A nanobody against the probable glutamine deamidase CheD

A tryptophan in an asparagine-rich loop marks one side of this site on CheD, a probable chemoreceptor glutamine deamidase. On the other side, a helix presents aliphatic side chains among charged and polar ones. The binder is a nanobody, and both chains are numbered sequentially, not by an antibody scheme. All structures and binding effects described here are model predictions, not experimental findings.

Target sequence: MLPRKFIHVGEIFVGIKPTEIVTVLGSCVSVCLYDKAQMIGGMNHYLLPLWNGNGLESPKFGNVAIPKLIENMENIGCLRCNMEAKIFGGANIHRANSEGQMIGQKNILIAKEILRQWHIPIRAEDTGGNNGRRIMMISDANRIMLKYVQNEMMND

Starting nanobody: QVQLQESGGGLVQAGDSLRLSCTTSGSISSDNIMGWFRQAPGEEREFGASILRDLLTNYADSVKGRFTISRDNAKNTVYLQMNSLKAEDTAVYYCAASRTVGLYRPSGVDYWGQGTQVTVSS

A model of the two together, with the target as the first chain:
Amino acid sequence: MLPRKFIHVGEIFVGIKPTEIVTVLGSCVSVCLYDKAQMIGGMNHYLLPLWNGNGLESPKFGNVAIPKLIENMENIGCLRCNMEAKIFGGANIHRANSEGQMIGQKNILIAKEILRQWHIPIRAEDTGGNNGRRIMMISDANRIMLKYVQNEMMND
Amino acid sequence: QVQLQESGGGLVQAGDSLRLSCTTSGSISSDNIMGWFRQAPGEEREFGASILRDLLTNYADSVKGRFTISRDNAKNTVYLQMNSLKAEDTAVYYCAASRTVGLYRPSGVDYWGQGTQVTVSS
Repeated sequence: MLPRKFIHVGEIFVGIKPTEIVTVLGSCVSVCLYDKAQMIGGMNHYLLPLWNGNGLESPKFGNVAIPKLIENMENIGCLRCNMEAKIFGGANIHRANSEGQMIGQKNILIAKEILRQWHIPIRAEDTGGNNGRRIMMISDANRIMLKYVQNEMMND
Repeated sequence: QVQLQESGGGLVQAGDSLRLSCTTSGSISSDNIMGWFRQAPGEEREFGASILRDLLTNYADSVKGRFTISRDNAKNTVYLQMNSLKAEDTAVYYCAASRTVGLYRPSGVDYWGQGTQVTVSS
């Protein structure tokens, strides 16, 4: 039985040992990275697309969380050229006519842009739509289990 | 050769609005992040605002809610609408472009404009 790690907003986890990495996503996005040579995977969970350079450099921002996940994997011996990504989340769980309803779309966009700039191919995605997601990554197999969840169970 | 040219600066009163424009030439594409930095006398350039693709915007805390960045890719132009101007907004405003998403500090900028002076009197 693999150990299980639940990650929340702003957290990053790399399964140096095989781990079931779990999170729940509304408008937030997770990038799941896998080094196919080392058989090591990791996951983040970010809330907002862009840190503006002021205040805490927090992994709750996509432009912080995604580079930091890559760097964390590199620090344990993974190579960027062996990495591939899967992305999840970014639902539109707010029906209000405001900038808030586009947060999911913006979170998806920043993931795709950073991964493109760092030359990490996206192998799968399940993003957007109107429902939240629970995902579990089996970190040494690059396998993601996904279940949709009802909007009234989401905190945002 | 890539060139960024600002226009629209000038002298205004506190509380006024002003719109800056930045026109690009050369190999700047819609995939570049465009933005505005500003520099007050004796200070370092500081981030103001940025935009990717006409959708993904970012703002410094000091201007959020008062400034709006927008982009017209057909005209190769980026705009900064500055409302409710304060004396503290007095600075040279620089258009900036980057190929990376690090356009929130000067070290992330690949191309700079010449700058346009904005002066806000009390």

At the start, the binder's CDR2 spans the target's W51 loop and the helix bearing I110, E113 and Q117, while CDR3 also touches both. Each variant is compared with the parent, the best design so far. Replacements are always in the binder.

The first variant is Y59->S/R99->S. Y59 in CDR2 and R99 in CDR3 form backbone hydrogen bonds to target N52 and Q117, respectively. The pair is predicted to be unfavorable for binding. S59 keeps its bond, but S99 only grazes Q117, and that lost bond may account for the decline.

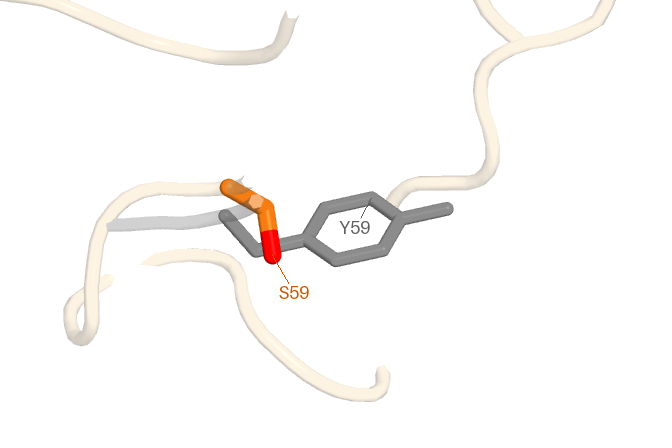
Y59->S, with no target residue near enough to draw; close-ups show old side chains in gray, new ones in orange and target residues in blue. These views use one predicted model apiece and draw its polar contacts as dashes; only those that persist from model to model count as bonds in the text.

In L52->G/N58->T/V101->L, the outgoing CDR2 leucine rests on target E113 and the CDR3 valine on target I110 and I114. Binder N58 lies against target L50 and N52 and hydrogen-bonds to the W51 backbone. Engineered into the parent, these replacements greatly loosen predicted binding. No reliable pose emerges, so the damage cannot be traced to any one of them.

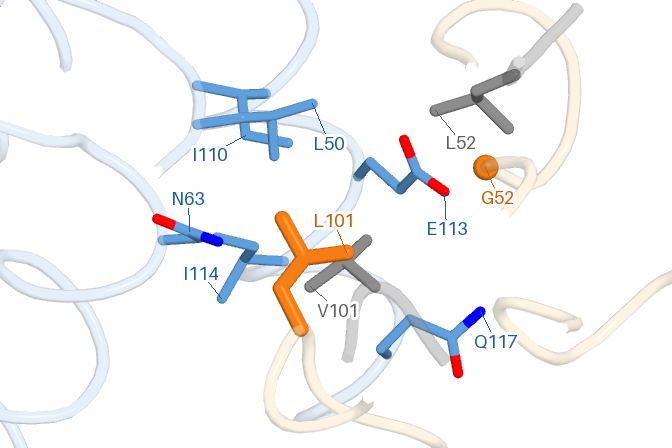
V101->L and L52->G, with target residues including I110, E113 and I114.

D31->F/L55->F replaces a CDR1 aspartate that just reaches target E113 and a CDR2 leucine that contacts target M102. The variant shows a predicted loss of affinity. F31 lies on target E113 and R116 and bonds to Q117 through its backbone, while F55 meets target L109. However, binder L56 loses L109 and binder V101 loses I110, suggesting that the rings displace useful hydrophobic packing.

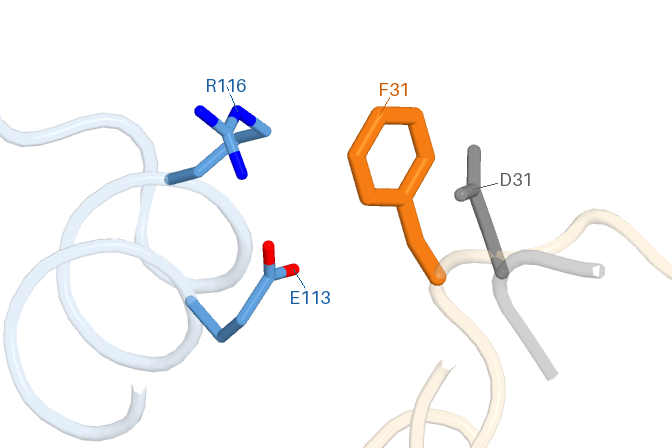
D31->F, with target E113 and R116.

L55->E/N58->V changes that same leucine on target M102, together with the asparagine bonded to the target's W51 backbone. This is predicted to be strongly unfavorable, and the binder cannot be placed with confidence. Valine has no side-chain hydrogen bond to offer and glutamate puts a charge at a nonpolar contact, so either could be responsible.

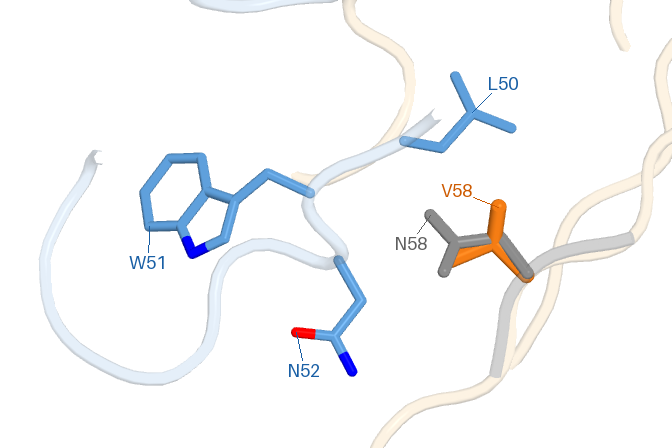
N58->V, with target L50, W51 and N52.

L52->I/V101->S alters the leucine on target E113 and the valine on target I110 and I114. Introduced into the parent, the pair tightens predicted binding, and this variant becomes the parent. I52 stays on E113, while S101 keeps I114 and gains a backbone hydrogen bond to Q117. Binder D31 now forms a salt bridge with target R116, although binder L55 and L56 give up some packing. A smaller residue at 101 may let CDR3 settle against the helix, but neither replacement is tested alone.

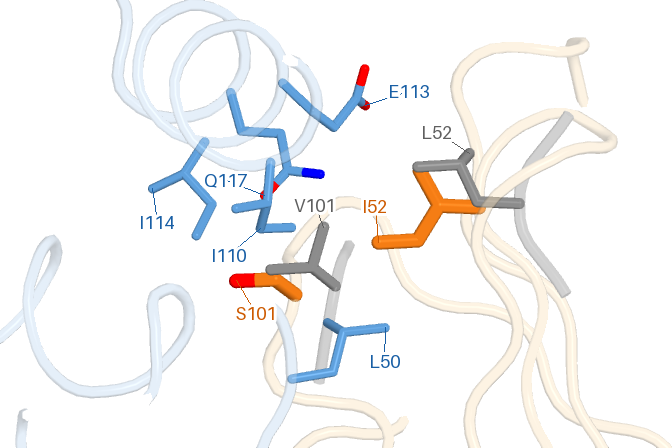
V101->S and L52->I, with target residues including E113, I114 and Q117.

R99->S/T100->I replaces two CDR3 residues that only brush target Q117 in this parent. Predicted affinity falls. I100 covers target E113, I114 and Q117 and makes a backbone hydrogen bond to Q117, while S99 remains marginal and binder D31 loses its packing on target R116. The added contacts do not explain the result, though the earlier variant with S99 also fares worse.

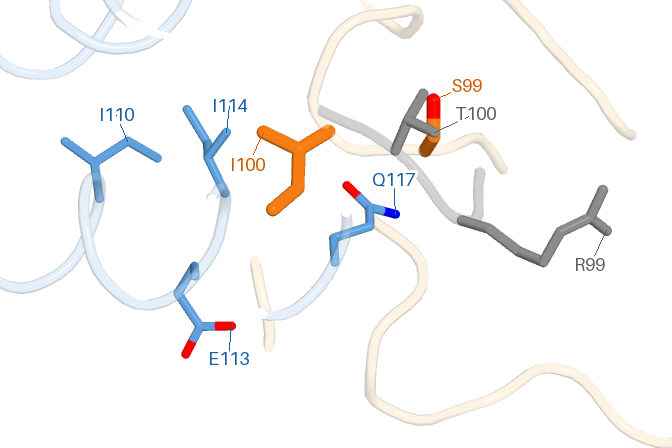
T100->I and R99->S, with target I110, E113, I114 and Q117.

In I33->S/I52->Y, the CDR1 isoleucine hardly reaches target Q117, and the CDR2 isoleucine sits on target E113. The combination is predicted to be unfavorable for binding. S33 gains a hydrogen bond to Q117 and binder Y104 picks up target N63, but Y52 contacts target L50 instead of E113. The ring may be too large to take the aliphatic side chain's place against the helix.

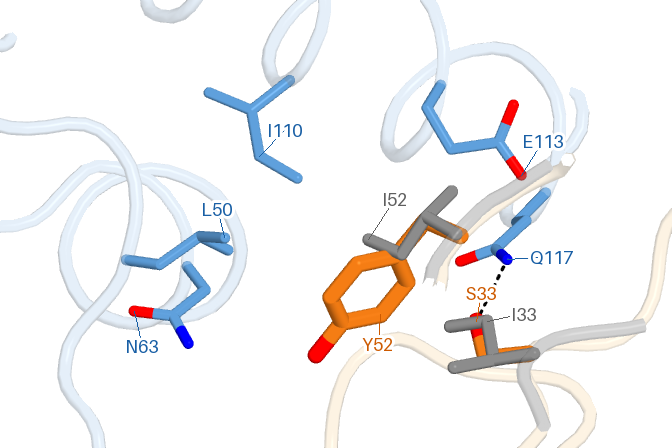
I52->Y and I33->S, with target residues including L50, E113 and Q117.

L55->Y/L56->I changes neighboring CDR2 leucines. Both now touch target L109, and L56 also reaches target K106 and I110. Built into the parent, these replacements loosen predicted binding. Y55 and I56 contact only L109, and binder Y104 trades target G53 for N63. Isoleucine branches closer to the backbone than leucine and probably cannot span the same patch.

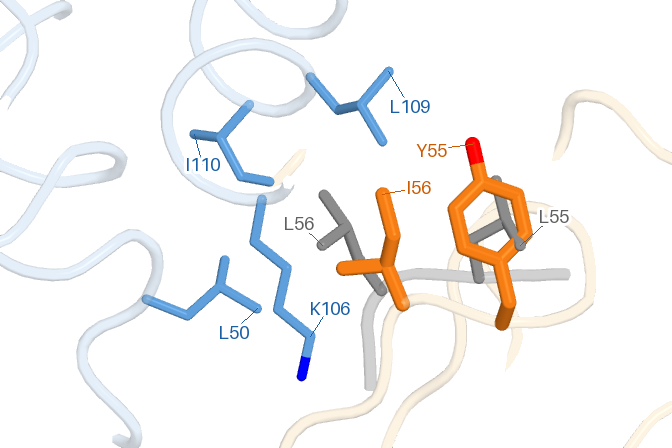
L56->I and L55->Y, with target L50, K106, L109 and I110.

N58->Q/Y59->S involves two CDR2 residues that hydrogen-bond to the target loop, N58 at the W51 backbone and Y59 at N52. The variant suffers a large predicted loss of affinity and has no dependable pose. Since S59 was compatible with a pose earlier, suspicion falls on Q58. Glutamine keeps the amide, but its extra methylene may carry that group past its partner.

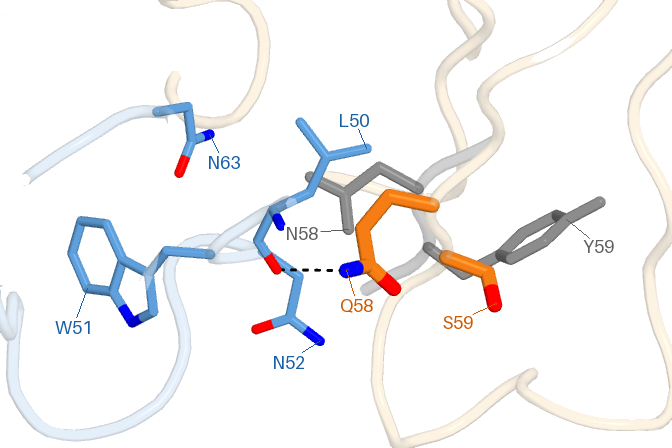
N58->Q and Y59->S, with target L50, W51, N52 and N63.

Y59->H/S101->Q replaces the tyrosine whose backbone bonds to target N52 and the serine that touches target I114 and bonds through its backbone to Q117. The pair is predicted to be unfavorable. H59 retains its bond, while Q101 contacts target I110 and I114 and hydrogen-bonds to Q117. Lodging a long polar side chain against two isoleucines may be costly, though the loss of the tyrosine could also matter.

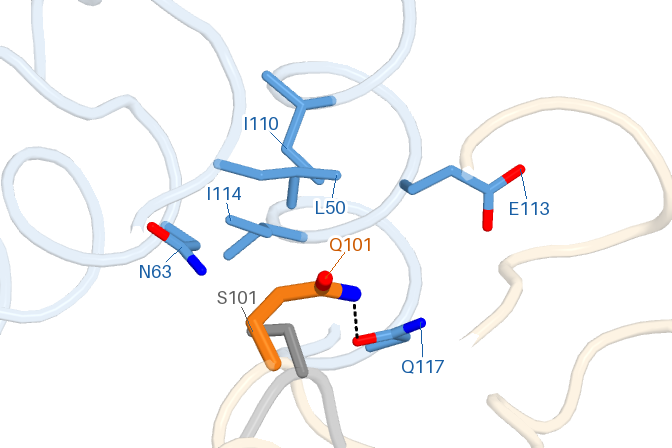
S101->Q, with target residues including I110, I114 and Q117.

G102->M/Y104->A alters CDR3, where the glycine has no steady contact and the tyrosine lies across target W51, N52 and G53. Engineered into the parent, the pair tightens predicted binding and is carried forward. M102 reaches target W51, N63 and V64, while A104 still touches W51 and N52. Flexible, nonpolar methionine suits an indole surface, and removing the tyrosine ring may give it room.

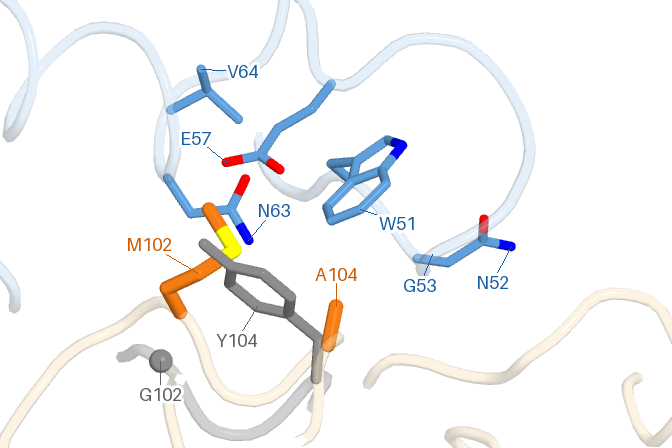
Y104->A and G102->M, with target residues including W51, N52, N63 and V64.

In I33->T/T100->R/S101->A, the first two outgoing residues merely skim target Q117, while the serine touches target I114 and makes a backbone bond to Q117. The variant shows a predicted affinity gain and becomes the parent. T33 stays peripheral, A101 preserves the serine's contacts, and binder M102 loses target V64. R100 lies against target W118 and hydrogen-bonds to the Q117 backbone. Arginine pairs well with aromatic rings, and these new contacts may outweigh repulsion from nearby target R80.

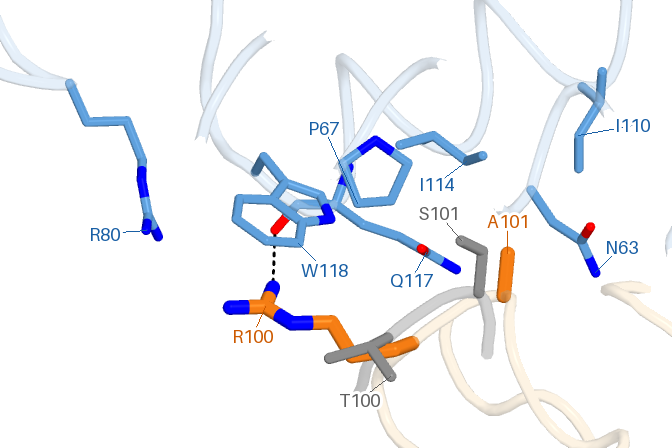
S101->A and T100->R, with target residues including R80, I114, Q117 and W118.

I52->L/R99->Y replaces the isoleucine on target E113 and an arginine that scarcely touches target Q117. This is predicted to be unfavorable for binding. L52 and Y99 make much the same contacts as their predecessors, and binder M102 regains target V64. Binder R100, however, loses its bond to the Q117 backbone, so the cost may be an indirect shift in CDR3.

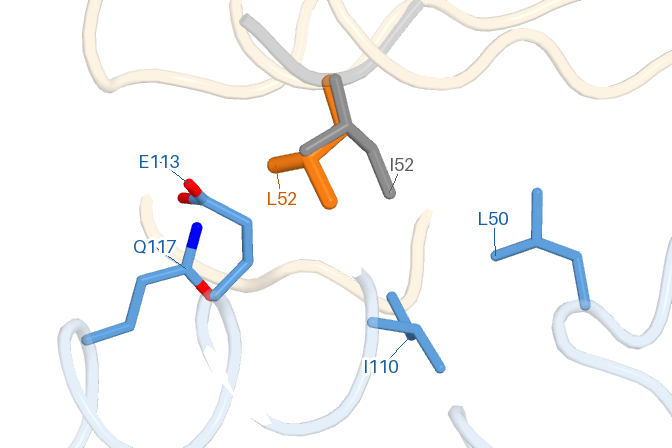
I52->L, with target L50, I110, E113 and Q117.

R100->T/A104->Y restores two starting residues, replacing the arginine on target W118 and Q117 and the alanine on target W51 and N52. Placed in the parent, the reversions loosen predicted binding. T100 makes only glancing contact with Q117, and Y104 touches the same residues as alanine. Binder M102 loses target W51 and N63, and framework D61 loses its packing on target N54. This supports the idea that tyrosine and methionine compete for space, although the missing arginine may contribute.

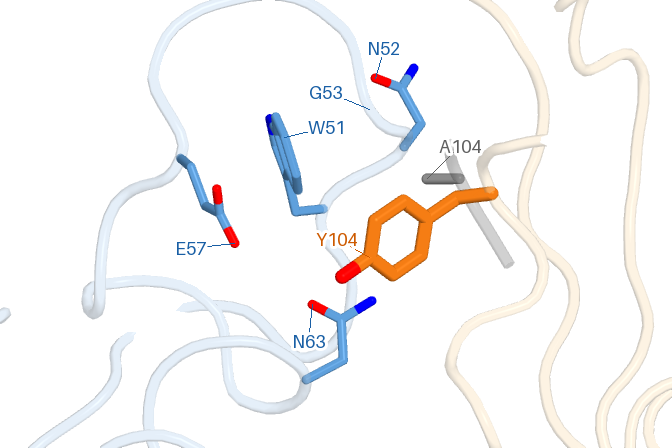
A104->Y, with target residues including W51, N52 and N63.

A101->I/A104->W enlarges two CDR3 alanines, one against target I114 and Q117, the other against target W51 and N52. Predicted affinity drops sharply. I101 adds target E113 and W104 adds target G53, while binder R99 gains a backbone bond to Q117. Yet binder D31 loses its salt bridge with target R116, and framework F47 leaves target N52. The added bulk probably props the nanobody away from contacts on both sides of the site.

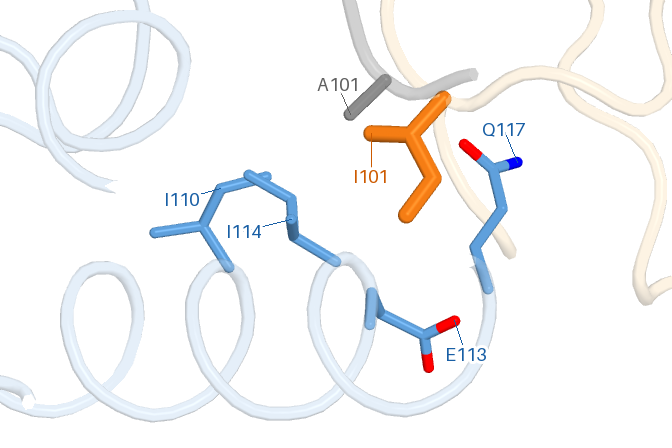
A101->I, with target I110, E113, I114 and Q117.

The best design overall combines I33->T/L52->I/T100->R/V101->A/G102->M/Y104->A. It is predicted to bind far better than the starting nanobody, with a confidently modelled interface.

Final nanobody: QVQLQESGGGLVQAGDSLRLSCTTSGSISSDNTMGWFRQAPGEEREFGASIIRDLLTNYADSVKGRFTISRDNAKNTVYLQMNSLKAEDTAVYYCAASRRAMLARPSGVDYWGQGTQVTVSS

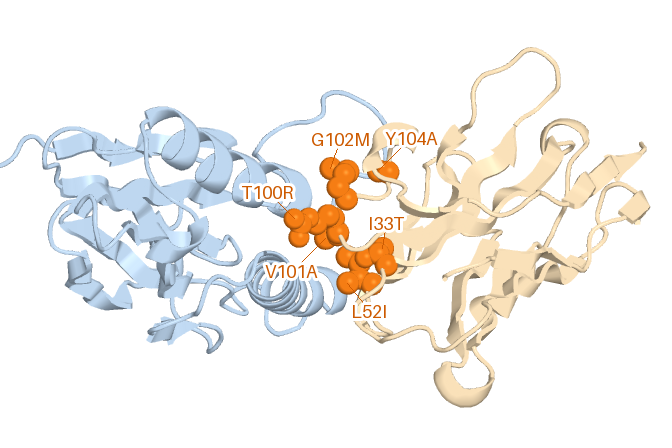
The final complex, with the target in pale blue, the binder in pale orange and side chains that differ from the start as orange spheres.

At the target loop, the predictions favor a short amide at binder position 58, bonded to the W51 backbone. All variants that replace it lose a reliable pose, though each carries other replacements. Binder F47, Y59 and D61 hold target N52, while binder M102, A104 and R105 gather around target W51, with R105 also forming a salt bridge to target E57.

Along the helix, they favor an aliphatic residue at binder position 52 against target E113, and leucine at 56 across target K106, L109 and I110. Binder R53 and D31 supply opposite charges for target E113 and R116. Binder R100 reaches target W118, and a small residue at 101 sits against target I114 with its backbone bonded to Q117. The predictions argue against bulk at binder positions 101 and 104, against aromatic rings at 31, 52 and 55, and against replacing R99, though these lessons all come from combined replacements. Added contacts are a poor guide on this target when they come at the expense of those already in place.